Researcher: How does the starting design sit on its target, a sigma-70 family RNA polymerase sigma factor from a Gammaproteobacteria bacterium?

Target: MDPINDDELARRIQRGDRDAFDTLVRRHQDRIYRLATAMLNSSHAAADATQEVFLRAWTGLPRFRFRSTVFTWLYATLRNVCRELNRRERETGELPADIPDDGPGPGRGVDAERRLDAVLRTIRQLPGRQRDVVLLRVFEDLSVAETAVALGMASGTVKAHLNRAMSRLREADKRISHEVQE

Starting design: KKEEKKKKKEEAKKAYKKARKLFSKALKALRDNSSDDNIAAFRKVYKEFLLAFLDFLIAFMDYFE

Predicted complex (target, then binder):
Amino acid sequence: MDPINDDELARRIQRGDRDAFDTLVRRHQDRIYRLATAMLNSSHAAADATQEVFLRAWTGLPRFRFRSTVFTWLYATLRNVCRELNRRERETGELPADIPDDGPGPGRGVDAERRLDAVLRTIRQLPGRQRDVVLLRVFEDLSVAETAVALGMASGTVKAHLNRAMSRLREADKRISHEVQE
Amino acid sequence: KKEEKKKKKEEAKKAYKKARKLFSKALKALRDNSSDDNIAAFRKVYKEFLLAFLDFLIAFMDYFE
Repeated sequence: MDPINDDELARRIQRGDRDAFDTLVRRHQDRIYRLATAMLNSSHAAADATQEVFLRAWTGLPRFRFRSTVFTWLYATLRNVCRELNRRERETGELPADIPDDGPGPGRGVDAERRLDAVLRTIRQLPGRQRDVVLLRVFEDLSVAETAVALGMASGTVKAHLNRAMSRLREADKRISHEVQE
Repeated sequence: KKEEKKKKKEEAKKAYKKARKLFSKALKALRDNSSDDNIAAFRKVYKEFLLAFLDFLIAFMDYFE
């Protein structure tokens, strides 16, 4: 992460600077894509979500008020996009009948795949702030301080949400491990 | 105890960050050229990335206990 120039990039984008926008996209697109894969059921949808986030950024950042970091704005936008995509999938009944649960790579068993799927489902079902903290602290490996800045909350609050999320995840993982052994 | 769990967490984190780097590389290759070879490589690396995340998360949970 490059902590300098995001605010400057946003100011240039507000003036219509296309090169600044391209720089912002290159800086953040891999992280946004990774987060999308954790929030959505398939990697195919993650690419669509990433593109939509940056389409919304081009039209929305001109009105950005600098009350938060640019990444905070992008992350909130990603959450909204993913919620919309997940809702649309349920409403249309579109099931990719031949899209498997993406199995583990070569040499991995079906049990690891089941455990992964259940953990990701539990993460998606966490209360919003707990889910945010798990994704940023663990999935993106941000520090407590970096997570606090990104989410606009105190470091103590980040730690409290993390503790609650870990308790829920631990409980879910124990149930999954028991079921797999059967 | 706590020190052993911290070492396990840091080892899992290192493996996860390596898998994440490989995932990012495969994603860039796919964006540049969506060949069948690049699609296959991406699918393989994507799953390994998620499994490495699972390992890191489990180690992280154990450390927090």

Modeller: It is a two-helix minibinder. Its first helix is the more polar, forming salt bridges with the target's D30, E140 and D141. Its second lays leucines and phenylalanines along a largely hydrophobic stretch that includes the target's L116, V138, F139 and M166. All structures and outcomes here come from computation, not laboratory measurement.

Researcher: Is the mutant with R20Q and M61H predicted to improve on the starting design?

Modeller: No, it is a large step backward. Binder R20 forms a salt bridge with target E140 and hydrogen bonds to the backbone of F139 and E140; glutamine keeps only the packing against target R34. H61 still reaches the target's M166 and R170 but loses L169. Either edit could be responsible.

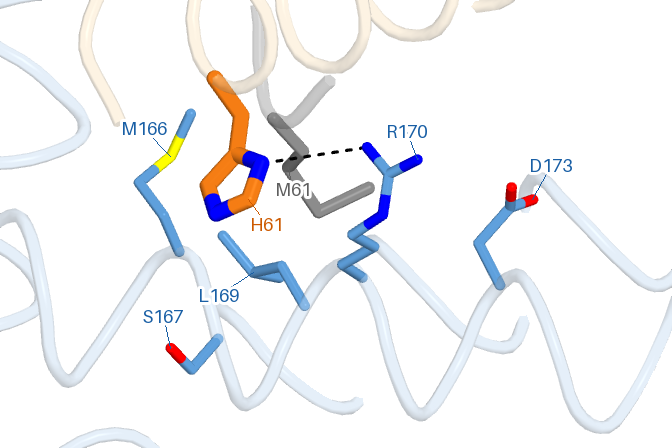
M61H near the target's M166, L169 and R170, with the old side chain gray, the new one orange and target residues blue. Dashes in these pictures mark polar contacts in a single prediction; the text goes by what most predictions agree on, which may be fewer bonds.

Researcher: Are E48K and F53L likely to hurt the interaction?

Modeller: Yes, badly. Binder F53 spans the target's L120, I123, V138 and F139, while the smaller leucine reaches only F139. Position 48 has little contact before or after, so an underfilled hydrophobic pocket is the likelier cause.

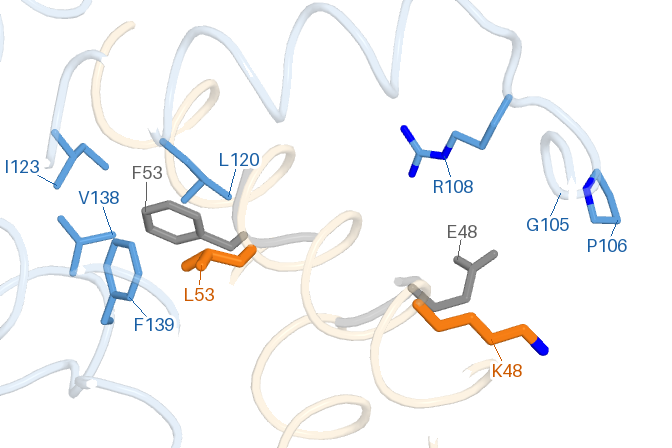
F53L and E48K, with the target's P106, L120, I123, V138 and F139.

Researcher: With R20S, L50I and E65W, does the mutant gain or lose predicted affinity?

Modeller: It loses a great deal, and no reliable binding pose emerges. Originally, binder L50 rests on target L116 and E65 on target R170. Serine is too short and uncharged to reproduce R20's polar links, but the three effects cannot be separated.

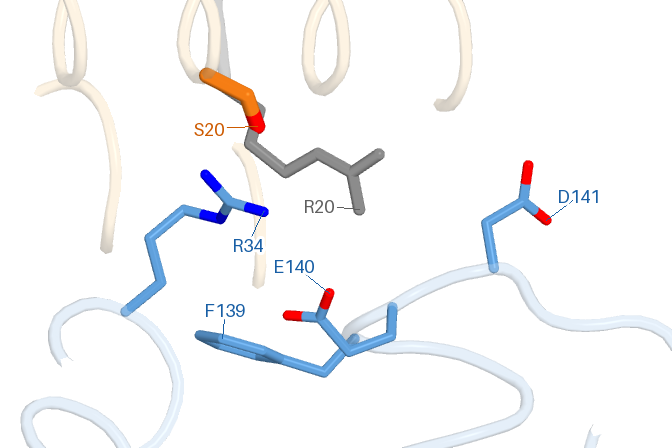
R20S beside the target's R34, F139, E140 and D141.

Researcher: Would F23P, F53Q and E65L be an improvement?

Modeller: No, the prediction is far worse. Binder F23 lies against the target's Y33 and R34, whereas proline only grazes Y33 and may distort the helix. Polar Q53 retains just F139 from the hydrophobic pocket. L65 adds contact with target M166, evidently too little to compensate.

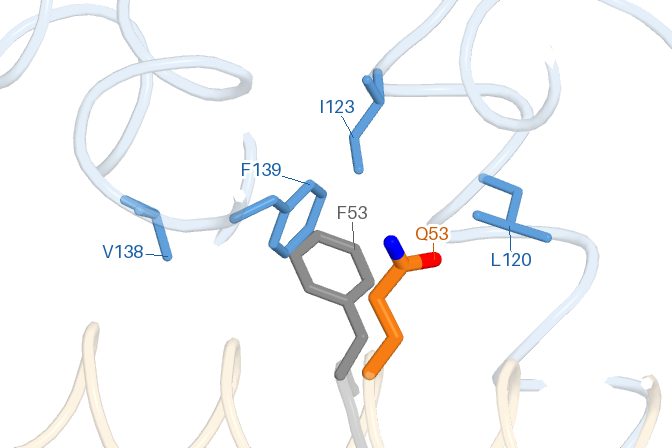
F53Q among the target's L120, I123, V138 and F139.

Researcher: Should I expect F49K and L54N to weaken binding?

Modeller: Yes, severely; this mutant has no dependable predicted pose. Binder F49 covers the target's R34 and F139, and L54 meets its R115, L116 and V119. Both edits put polar groups where nonpolar ones pack, and lysine may also be repelled by R34.

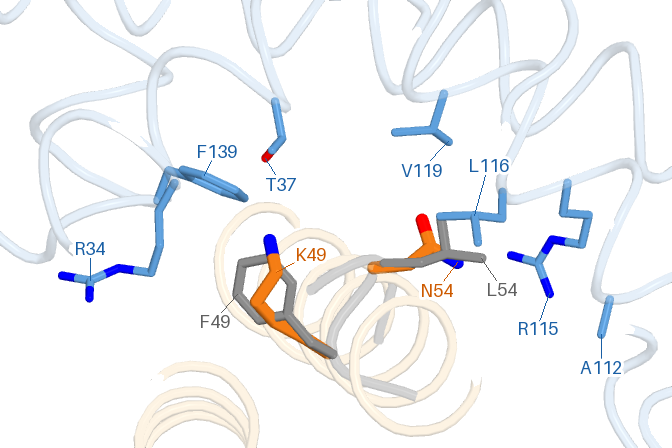
L54N and F49K, with the target's R34, R115, L116, V119 and F139.

Researcher: Which way does predicted affinity move with L51I and L54F?

Modeller: Sharply down. Binder L51 contacts the target's R108, A112 and L116, but isoleucine merely brushes L116. F54 keeps leucine's partners, so contacts alone reveal no fault there. Branching near the backbone at 51, or extra bulk at 54, may spoil the fit.

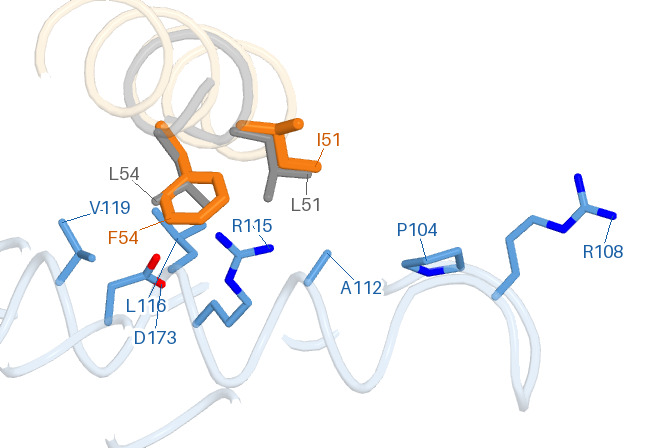
L54F and L51I, with the target's R108, A112, R115, L116 and V119.

Researcher: Do K44R and L54M make a better binder?

Modeller: No, it is predicted to be roughly equal. Binder position 44 has no lasting contact with either side chain. M54 holds the target's R115 and L116, though not V119, suggesting that a flexible hydrophobic chain of similar size can stand in for leucine.

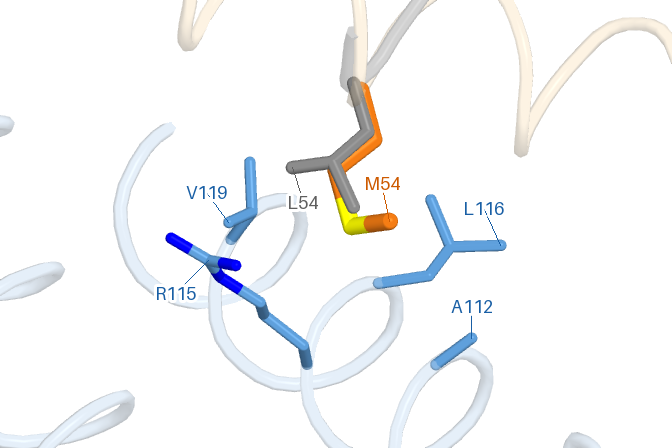
L54M against the target's A112, R115, L116 and V119.

Researcher: Is the interaction likely to suffer with K13R and F53I?

Modeller: Yes, it is plainly worse in the prediction. Binder R13 preserves lysine's salt bridge to target D141. I53 keeps the target's V138 and F139 but misses L120 and I123, so the missing ring is the stronger suspect.

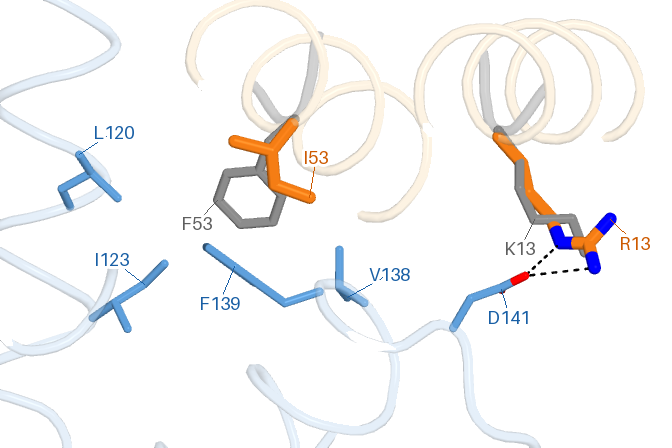
F53I and K13R, with the target's L120, I123, V138, F139 and D141.

Researcher: Do L50I and L54G raise or lower the expected affinity?

Modeller: They lower it greatly. Binder I50 leaves target L116 and only skims L120, while G54 hardly meets L116. Glycine removes the packing side chain and tends to destabilize helices, and both effects probably count.

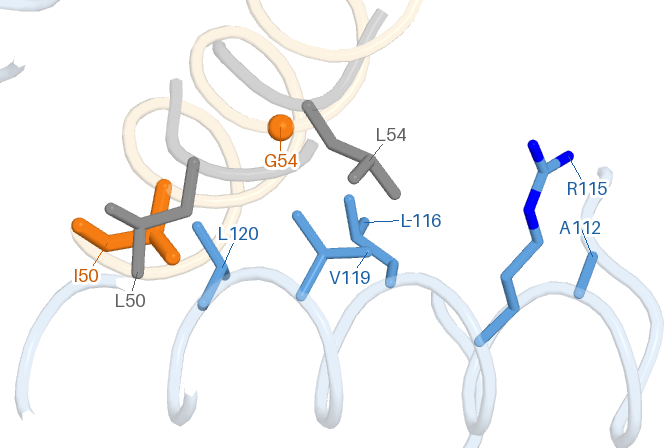
L54G and L50I, with the target's R115, L116, V119 and L120.

Researcher: Is a mutant carrying K44F, E48Y and F60L predicted to beat the current lead?

Modeller: No, it comes out about level. The binder's new aromatics at 44 and 48 settle on target P106, which the old residues touched little or not at all. L60 keeps the target's V138 and M166 but gives up L162. Gains and losses may cancel, or each may matter little.

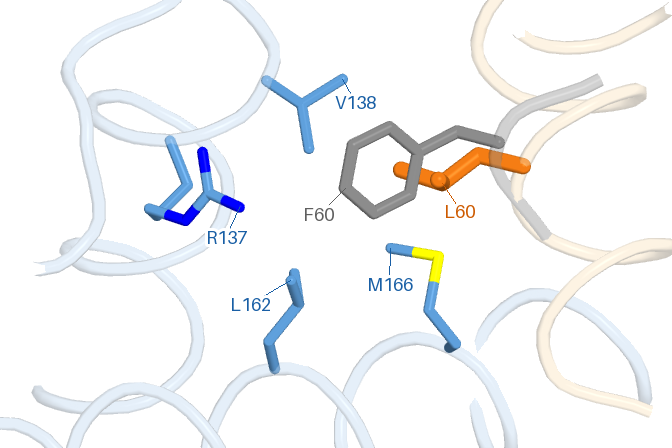
F60L beside the target's R137, V138, L162 and M166.

Researcher: Would R31Y and L54A harm the predicted interaction?

Modeller: Yes, considerably. Binder Y31 still lies on target Q29 but cannot make arginine's salt bridge with D30. A54 reaches only target L116, abandoning R115 and V119. Alanine suits a helix, so at 54 lost packing is the more plausible problem, though the salt bridge may matter too.

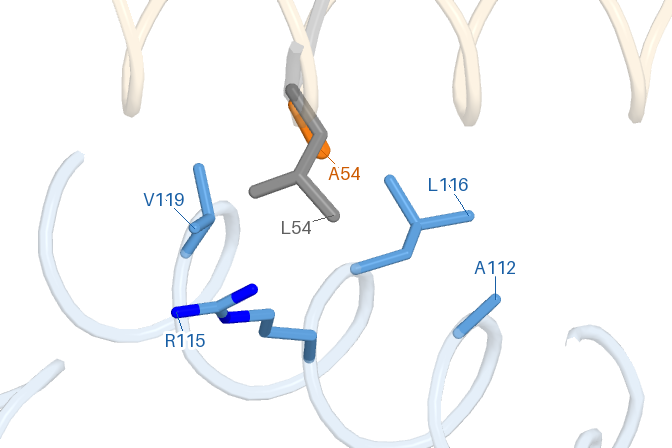
L54A facing the target's A112, R115, L116 and V119.

Researcher: Is affinity gained or lost with L51V, F60M and F64G?

Modeller: A lot is lost, by prediction. Of their former target partners, binder V51 keeps only R108 and M60 only V138, while G64 no longer covers L162. Hydrophobic contact thins at separate places along the second helix, and no single edit can be blamed.

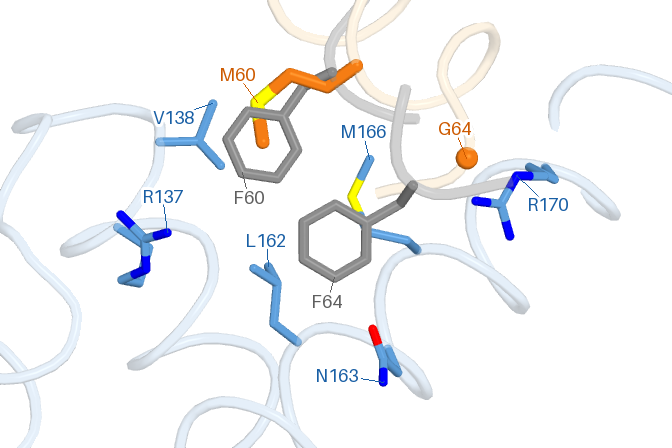
F60M and F64G, with the target's V138, L162, M166 and R170.

Researcher: Do S24T, L27Y and V45A improve on the current lead?

Modeller: Yes, they are predicted to, and this mutant becomes the current lead. Binder S24 scarcely touches the target, whereas T24 packs against its D30 and hydrogen bonds to its R34. Threonine's extra methyl may help seat the hydroxyl. Y27 stays on target Y33, now ring against ring, and position 45 remains without stable contact. All three edits carry forward and share the credit.

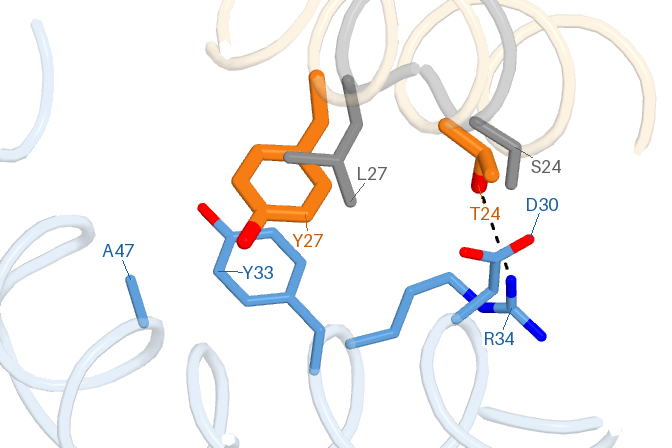
S24T and L27Y, with the target's D30, Y33 and R34.

Researcher: On that background, are R20E, F53Q and F56W likely to hurt?

Modeller: Yes, heavily. Binder E20 gains a salt bridge with target R34, but loses arginine's backbone hydrogen bonds and puts negative charge beside target E140. Q53 again holds only F139, and binder T24 loses its new contacts. W56 adds a hydrogen bond to the backbone of target V138, without rescuing the mutant.

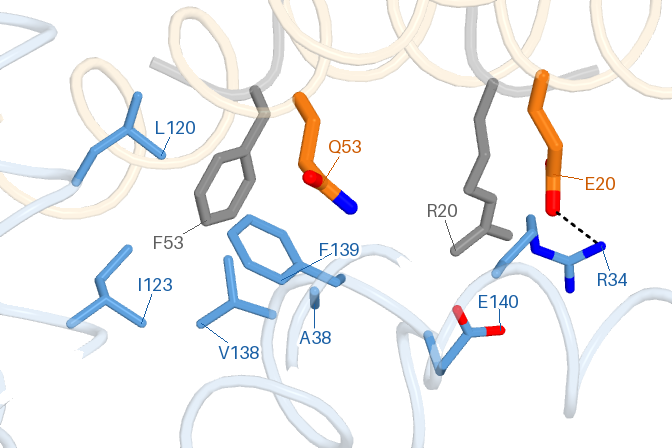
R20E and F53Q, with the target's R34, I123, V138, F139 and E140.

Researcher: Does the current lead gain or lose predicted affinity with K13R and K28R?

Modeller: It gains, and both edits are kept. Binder R13 and R28 make the same salt bridges as the lysines, to the target's D141 and D30 respectively. Elsewhere, binder L50 picks up target I99, while F64 trades packing on the target's L162 and M166 for a backbone hydrogen bond to R170. Arginine may pair better with carboxylates, but the contacts don't clearly explain the gain.

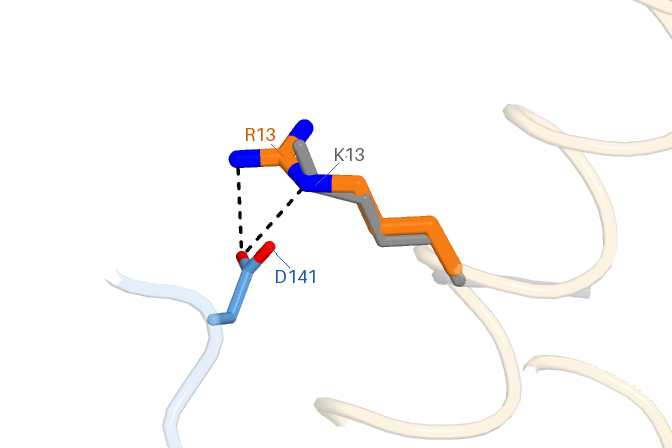
K13R beside the target's D141.

Researcher: Which design is best overall?

Modeller: That one, with K13R, S24T, L27Y, K28R and V45A relative to the start. It is predicted to bind better than the starting design, and its interface is modelled with confidence.

Final design: KKEEKKKKKEEARKAYKKARKLFTKAYRALRDNSSDDNIAAFRKAYKEFLLAFLDFLIAFMDYFE

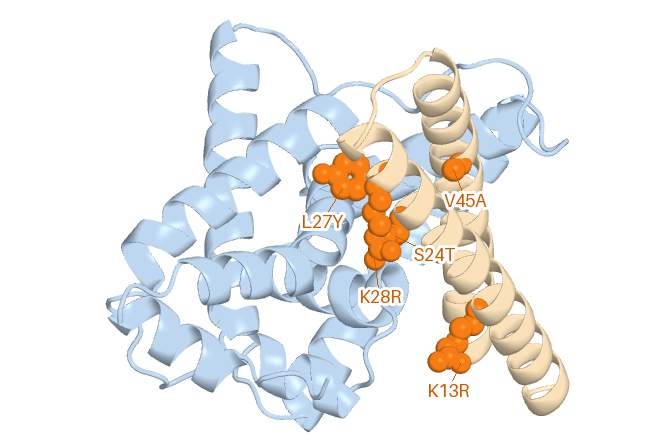
The final complex, with the target pale blue, the binder pale orange and the side chains that differ from the start as orange spheres.

Researcher: So what does this target want from a binder?

Modeller: The predictions favor a well-filled hydrophobic face on the binder's second helix. Keep F53 against the target's L120, I123, V138 and F139, since every mutant with leucine, isoleucine or glutamine there fares worse. Position 54 seems to need leucine or methionine against target L116; mutants with smaller, polar or aromatic replacements all fall far behind. Binder F49, L50 and L51 are best retained, as is hydrophobic bulk at 60 and 61.

On the first helix, they favor R20 reaching target E140 and the nearby backbone, with positive side chains at 13, 17, 28 and 31 facing the target's D141 and D30. The predicted gains come with conservative changes at 13, 24 and 28, alongside tyrosine at 27 and alanine at 45. Avoid shortening R20 or reversing its charge, putting proline or glycine in the contacting helices, and adding polar groups to the hydrophobic face. Because every mutant combines edits, each preference for a single position remains an inference.